# Fitting a nanobody to a helical surface of succinate dehydrogenase

The surface this nanobody covers on succinate dehydrogenase consists of alanine-rich helices and an adjoining loop. Small nonpolar side chains lie among polar groups, a tyrosine and acidic residues.

Target sequence: MRKILLLTLLLAACSTQSQDAIARGAARSTVTKIVVDRFPGAPVEPVLDCVIDNASATQIYALAADTIGGPTESSIQIVADVVQKPETITCLSTTGLAAVLSGAGA

Starting nanobody: DVQLQASGGGSVQAGGSLRLSCVASQNISSFVFTGWYRQVPGSQRERVALIYNGGTSYAGSVEGRFTISRDNAKNSIYLQMNNLKPEDSAVYYCRAYTRNDYWGQGTQVTVSS

Folding the sequences together gives this model.
Amino acid sequence: MRKILLLTLLLAACSTQSQDAIARGAARSTVTKIVVDRFPGAPVEPVLDCVIDNASATQIYALAADTIGGPTESSIQIVADVVQKPETITCLSTTGLAAVLSGAGA
Amino acid sequence: DVQLQASGGGSVQAGGSLRLSCVASQNISSFVFTGWYRQVPGSQRERVALIYNGGTSYAGSVEGRFTISRDNAKNSIYLQMNNLKPEDSAVYYCRAYTRNDYWGQGTQVTVSS
Repeated sequence: MRKILLLTLLLAACSTQSQDAIARGAARSTVTKIVVDRFPGAPVEPVLDCVIDNASATQIYALAADTIGGPTESSIQIVADVVQKPETITCLSTTGLAAVLSGAGA
Repeated sequence: DVQLQASGGGSVQAGGSLRLSCVASQNISSFVFTGWYRQVPGSQRERVALIYNGGTSYAGSVEGRFTISRDNAKNSIYLQMNNLKPEDSAVYYCRAYTRNDYWGQGTQVTVSS
């Protein structure tokens, strides 16, 4: 029965994508708290996009795991590490958010 | 709905070892991640170790001394804690994250010098 085979394949793909999407959403929540706390008045969404798009899987899951409570030192360090990546610097510079790069005006 | 039962805490002298266990009521391979957290009175819970499909992560203070693992057949997550220090004394909680967030009951770890 071809419909059963197709359903099985779709479920496997959706499960993997669903887990990754849930982790990225949770990580986005953690980064939001950090950006709001440390850079009040910054445009939150473009910064989130740059950080989430350039974080490694290890960094995404660690950020996702810190969705409870306020920002942790571990999560703040992860965001700082991601912001210092060349890809993230390019992302922030292209969107006019270079001030997030530690205020060097660079 | 997920239920988590943590166990394996106790008292040990510095330099000793303990193994914490957390048994889940559902298939743990479907969780987005599982992990161990710890809390001392008056502080926030801190993440100790995390396991997910594709990797693990540790707090810097425990890296090299603690190992998280899982056994899908037993629906269990473990934390092997070696070279324990008095600073590791806390209530340890296991956590499972899916669409919802689930926590086990704490298990006390006490490390005496």

All structures and binding effects described here are computed predictions rather than measurements. Numbering runs sequentially along each chain, not by an antibody scheme, and residues belong to the nanobody unless assigned to the target. Each step modifies the baseline, the best design so far, and is compared with it. Substitutions carry forward only where stated.

## 1. Y52D

Tyr52 in CDR2 hydrogen-bonds to target Thr58 and rests against target Tyr61. Aspartate here is predicted to impair binding severely. No reliable pose emerges, perhaps because a short, charged side chain cannot replace the aromatic contact.

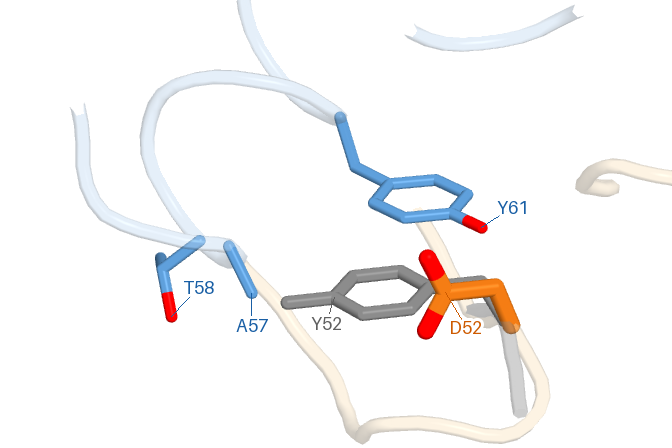
Y52D overlaid on the baseline pose, with the old side chain gray, the new one orange, and target Ala57, Thr58 and Tyr61 blue. In every panel, a dashed line is a polar contact in that particular model; the text goes by what most predictions agree on, which may be fewer bonds.

## 2. Y97G

In CDR3, Tyr97 covers target Ala26. The glycine variant is predicted to bind far worse. Its placement is uncertain, but removing the ring probably uncovers the alanine and loosens the loop.

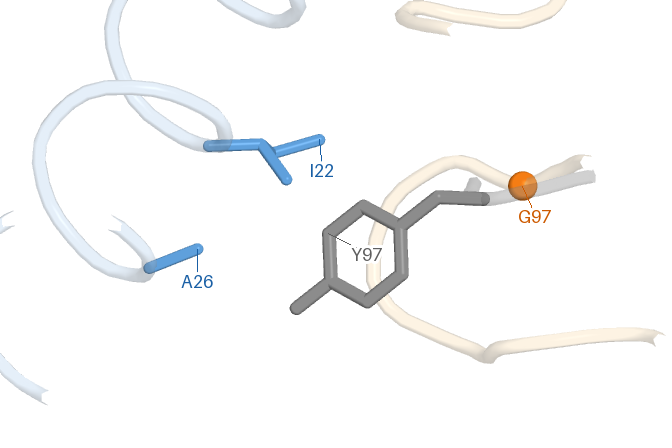
Y97G overlaid on the baseline pose, beside target Ile22 and Ala26.

## 3. F31S/F33I/Y52S

In CDR1, Phe31 grazes target Gln19 and Phe33 lies against target Tyr61, Ala64 and Ala65; Tyr52 meets target Thr58 and Tyr61. With all three replaced, predicted binding is greatly reduced. The model finds no dependable pose. Lost aromatic surface is a plausible cause, though no single substitution can be blamed.

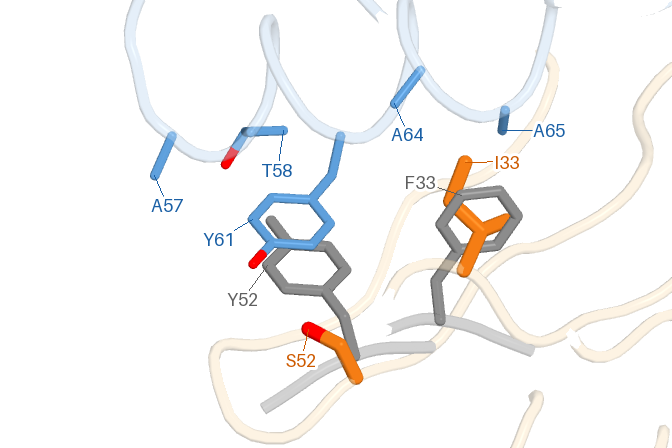
F33I and Y52S overlaid on the baseline pose, near target Thr58, Tyr61, Ala64 and Ala65.

## 4. Y52N

A neutral amide replaces the Tyr52 ring beside target Thr58 and Tyr61. This variant is predicted to bind much more weakly. Its contacts are unresolved, but the parallel with aspartate suggests that losing the ring matters more than charge.

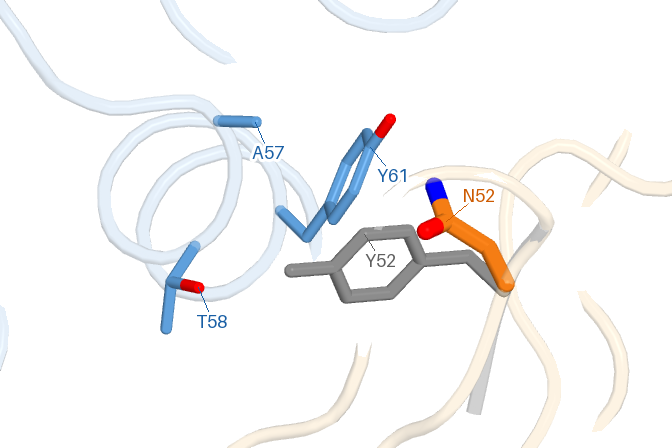
Y52N beside target Ala57, Thr58 and Tyr61.

## 5. R95Y

Arg95 in CDR3 hydrogen-bonds to target Thr67 and the backbone of target Ala65. Tyrosine is predicted to destabilize the complex greatly. No clear pose results; a rigid phenol probably cannot reproduce arginine's flexible reach and hydrogen-bond donors.

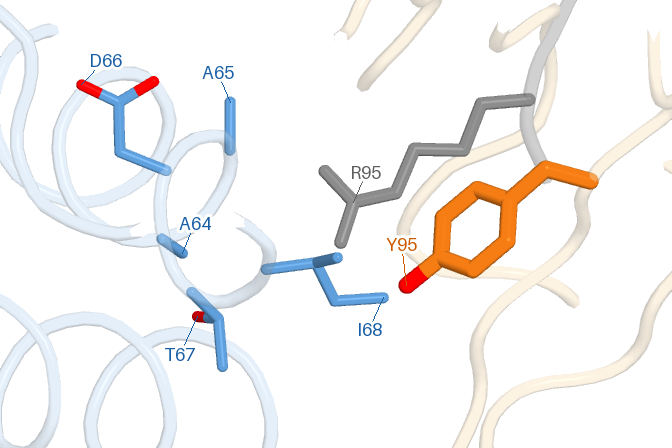
R95Y with target Ala64 through Ile68.

## 6. F33Y

This substitution adds a hydroxyl to the ring touching target Tyr61, Ala64 and Ala65. Predicted binding is reduced. The geometry is uncertain, but this largely nonpolar patch may offer the hydroxyl no partner.

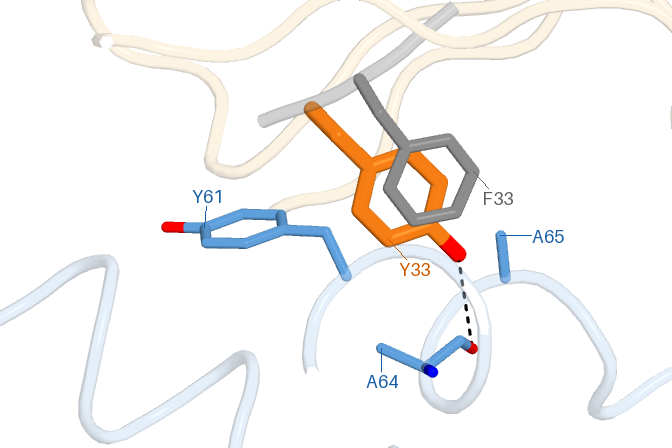
F33Y beside target Tyr61, Ala64 and Ala65.

## 7. Y52W

Tyr52, bonded to target Thr58 and touching target Tyr61, becomes tryptophan. The change is predicted to improve binding and enters the baseline. Trp52 lies against both residues without the hydrogen bond. Elsewhere, Tyr97 gains contact with target Thr67, and framework Tyr37 loses its bond to the backbone of target Ala65. The broader ring likely repays these losses through better packing.

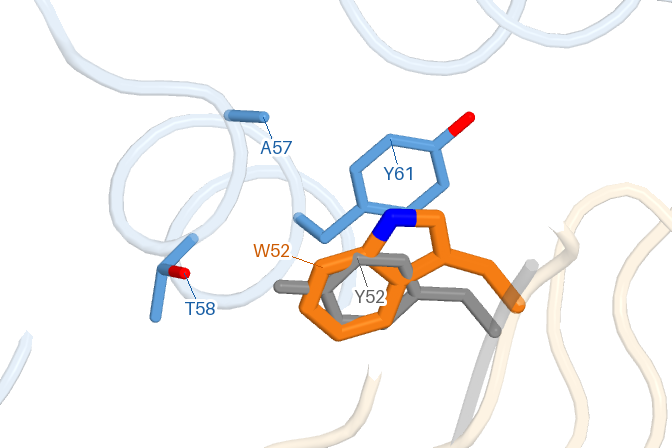
Y52W with target Ala57, Thr58 and Tyr61.

## 8. L50Y/W52Y/D101E

Leu50 in CDR2 touches target Ala65, Trp52 covers target Thr58 and Tyr61, and Asp101 in CDR3 meets target Ile68. Together, the substitutions are predicted to impair binding sharply. The variant cannot be placed reliably. Undoing the tryptophan probably contributes, and the larger residues at 50 and 101 may crowd the interface.

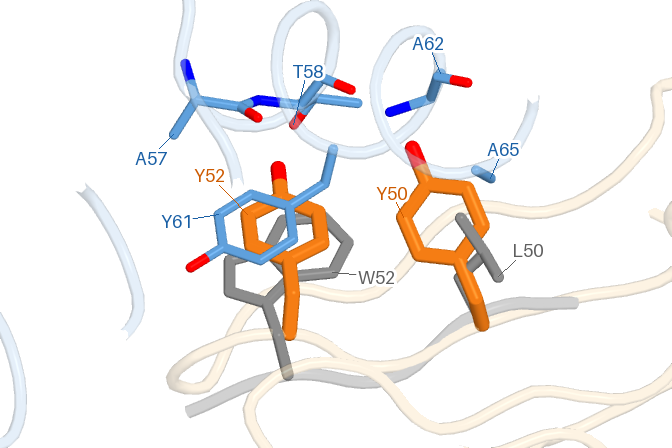
W52Y and L50Y overlaid on the baseline pose, near target Thr58, Tyr61, Ala62 and Ala65.

## 9. W52Y/R95E/R99W

Trp52 contacts target Thr58 and Tyr61, Arg95 bonds to the backbone of target Ala65, and Arg99 in CDR3 leans on target Ile22. The triple variant is predicted to bind far worse. No trustworthy pose is found. Among several possible causes, glutamate cannot donate a hydrogen bond as arginine does and may repel target Asp66.

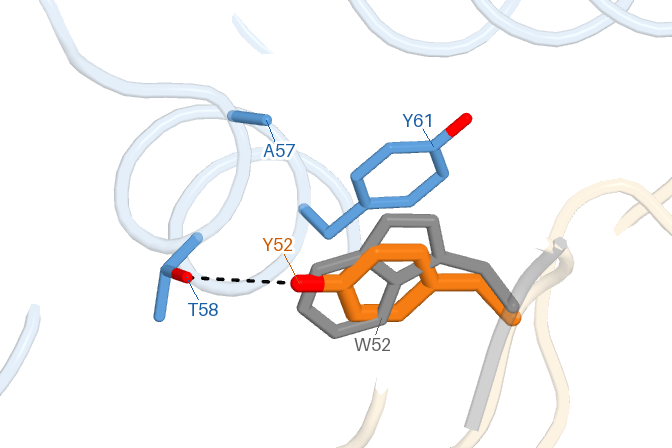
W52Y beside target Ala57, Thr58 and Tyr61.

## 10. N53Y

Asn53 in CDR2 hydrogen-bonds to target Gln19. With tyrosine, the nanobody is predicted to bind more tightly and becomes the baseline. Tyr53 contacts target Thr16 and Asp20 and hydrogen-bonds to the latter, so its longer reach probably explains the gain.

Tyr37 also regains its bond to target Ala65 and touches target Ile68, while Leu50 reaches target Tyr61. Tyr97 parts from target Thr67, and Asp101 from target Ile68.

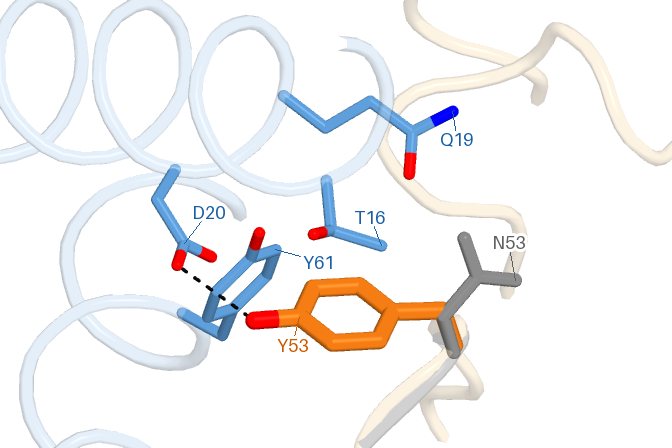
N53Y with target Thr16, Gln19, Asp20 and Tyr61.

## 11. F31L/L50F/Y53L

Phe31 skims target Gln19, Leu50 touches target Tyr61 and Ala65, and Tyr53 engages target Thr16 and Asp20. Replacing them is predicted to destabilize the complex strongly. The new contacts are uncertain. Leucine cannot hydrogen-bond to target Asp20, a likely cost, but the other substitutions may also matter.

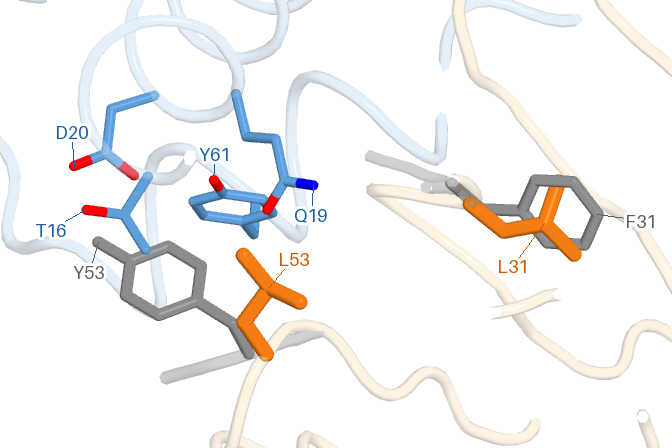
Y53L and F31L overlaid on the baseline pose, near target Thr16, Gln19 and Asp20.

## 12. Y53P

Proline replaces the tyrosine that reaches target Thr16 and Asp20. Predicted binding is sharply reduced. Pro53 touches target Gln19 instead, and Tyr37 loses contact with target Ile68. The missing reach and hydroxyl are likely responsible, and proline may also strain CDR2.

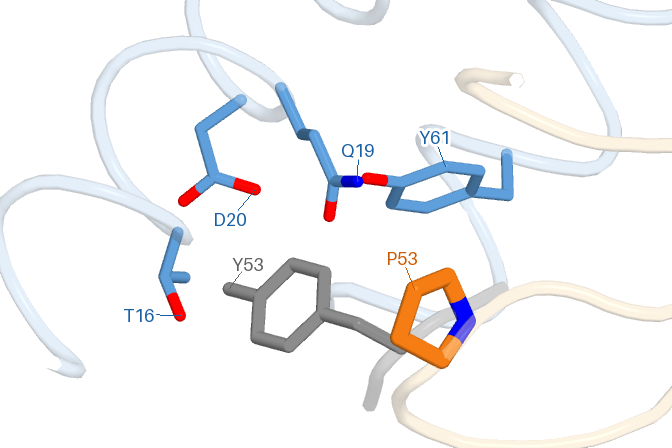
Y53P beside target Thr16, Gln19 and Asp20.

## 13. T34V/S57Y/T98N

Thr34 in CDR1 makes no lasting target contact, Ser57 in CDR2 grazes target Thr58, and Thr98 in CDR3 brushes target Ile22. The combination is predicted to improve binding, and all three substitutions join the baseline.

Tyr57 lies against target Thr58 and Ala62, whereas Val34 and Asn98 have no consistent target partner. Framework Arg47 gains hydrogen bonds to target Ser75 and the backbone of target Ala62, and Leu50 leaves target Tyr61. The added ring may help, but its effect is not isolated.

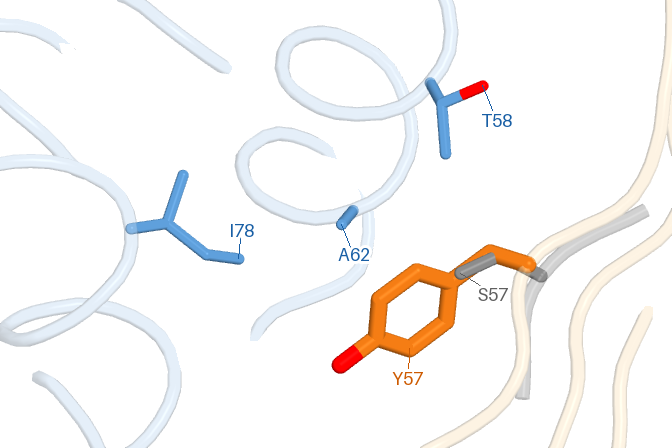
S57Y with target Thr58, Ala62 and Ile78.

## 14. T56A

Thr56 in CDR2 has marginal contact with target Thr58. The alanine variant is predicted to bind much more weakly. Ala56 makes no persistent contact, and the nanobody shifts: Tyr37 loses its bond to target Ala65, while Arg47 loses contact with that alanine and its bond to target Ser75. The old local contact does not explain so large an effect; Thr56 may support the loop's shape.

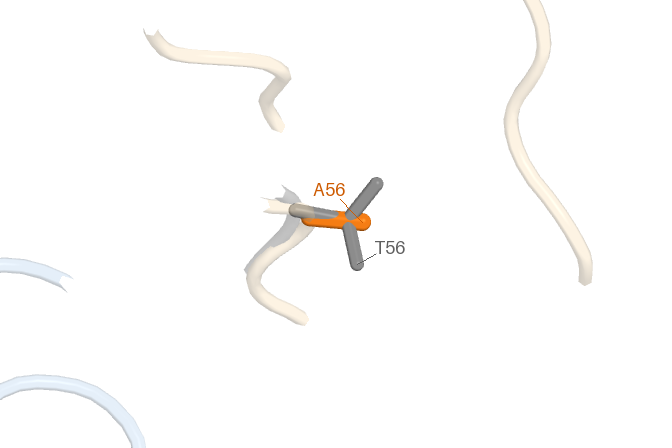
T56A, with the old binder overlaid on the new pose.

## 15. W52Y

Trp52, against target Thr58 and Tyr61, reverts to tyrosine on its own. This is predicted to impair binding greatly. No convincing pose remains. As in step 7, the broader ring seems to fit better, and it may matter more now that its neighbors have changed.

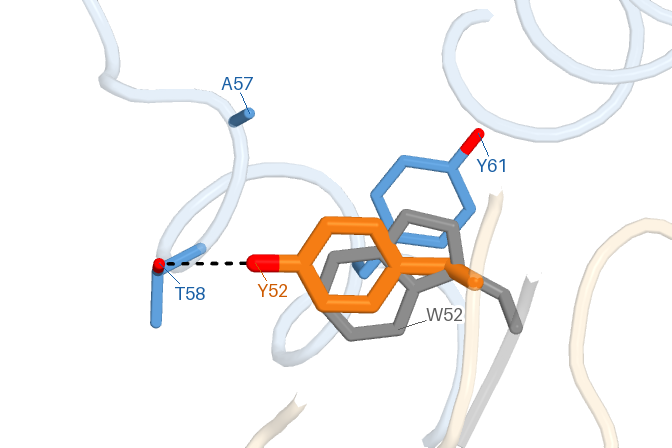
W52Y with target Ala57, Thr58 and Tyr61.

## 16. Y53F

Tyr53 touches target Thr16 and bonds to target Asp20; phenylalanine removes only its hydroxyl. Predicted binding is greatly reduced. Phe53 still meets target Thr16 but loses target Asp20, suggesting that the hydroxyl supplies much of tyrosine's value.

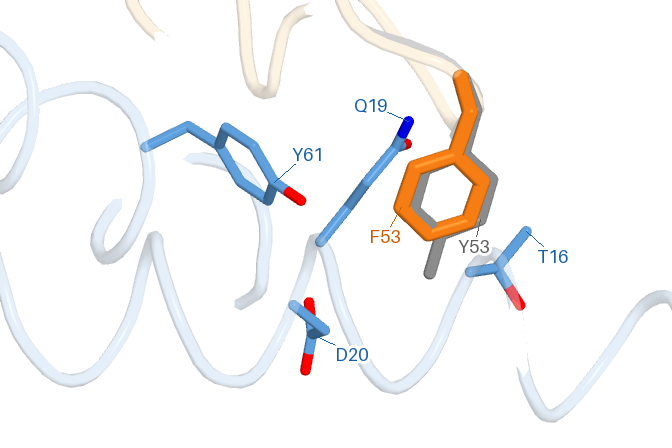
Y53F beside target Thr16, Gln19 and Asp20.

## 17. S30T/W52P/Y53W

Ser30 in CDR1 lightly touches target Gln19, Trp52 covers target Thr58 and Tyr61, and Tyr53 meets target Thr16 and Asp20. The variant is predicted to bind far worse. Its pose is unresolved. Losing the ring at 52 and the hydroxyl at 53 could each contribute.

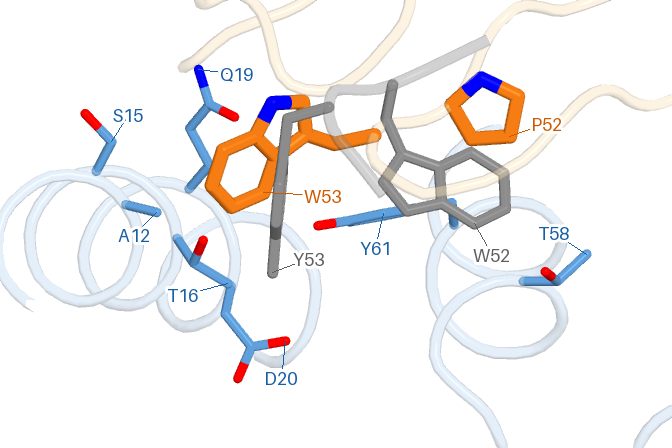
Y53W and W52P with target Thr16, Asp20, Thr58 and Tyr61.

## 18. F33R/Y53I/Y57K

Phe33 contacts target Tyr61, Ala64 and Ala65; Tyr53, target Thr16 and Asp20; and Tyr57, target Thr58 and Ala62. Exchanging these rings is predicted to destabilize the complex severely. No reliable arrangement emerges. Charges on largely nonpolar patches and the missing hydroxyl at 53 are plausible causes that cannot be separated here.

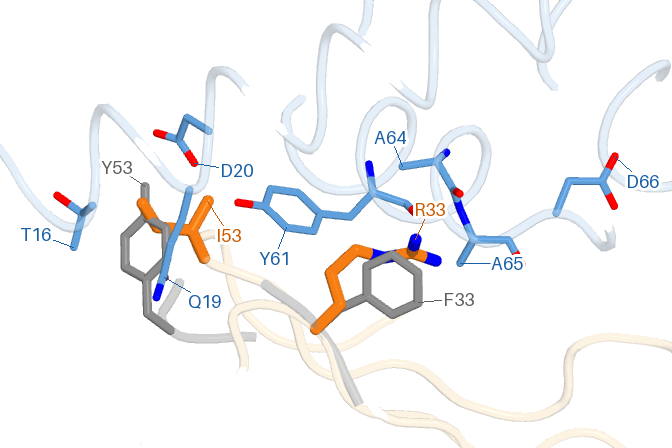
Y53I and F33R overlaid on the baseline pose, near target Thr16, Asp20, Tyr61 and Ala65.

## What the target wants from a binder

The best design comes from step 13 and carries T34V/Y52W/N53Y/S57Y/T98N. It is predicted to bind far better than the starting nanobody, with a confidently modelled interface.

Final sequence: DVQLQASGGGSVQAGGSLRLSCVASQNISSFVFVGWYRQVPGSQRERVALIWYGGTYYAGSVEGRFTISRDNAKNSIYLQMNNLKPEDSAVYYCRAYNRNDYWGQGTQVTVSS

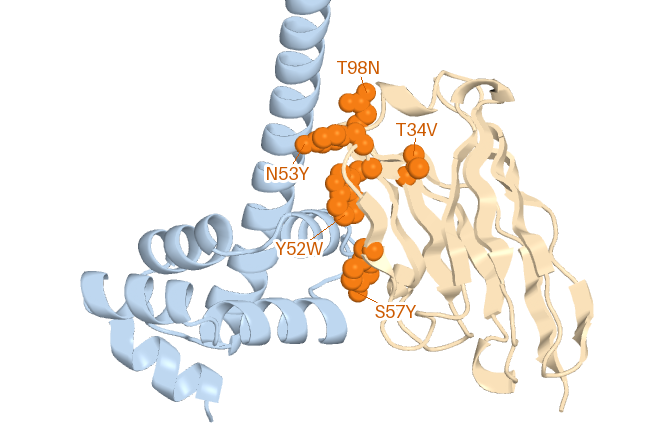
The final complex, with the target pale blue, the binder pale orange, and side chains that differ from the start as orange spheres.

The predictions favor aromatic side chains spread across the target's helices. Position 52 prefers tryptophan against target Thr58 and Tyr61. Position 53 prefers tyrosine, whose hydroxyl can reach target Asp20, whereas position 33 prefers phenylalanine over target Tyr61, Ala64 and Ala65. Tyr97 covers target Ala26, and Tyr57 covers target Thr58 and Ala62, although its predicted benefit appears only in combination. Val32, Leu50 and Arg99 add further packing.

Near the target loop, the favored contacts are polar. Arg95 and Tyr37 bond to the backbone of target Ala65. Arg47 forms a salt bridge with target Asp66 and bonds to target Ser74 and Ser75, and framework Gln44 bonds to the backbone of target Gly70. Of these binder positions, only 95 is tested by substitution.

The predictions argue against shrinking the rings at 52 and 97, removing the hydroxyl at 53, adding one at 33, or replacing Arg95 with tyrosine. They also favor keeping Thr56, despite its scant contact with the target.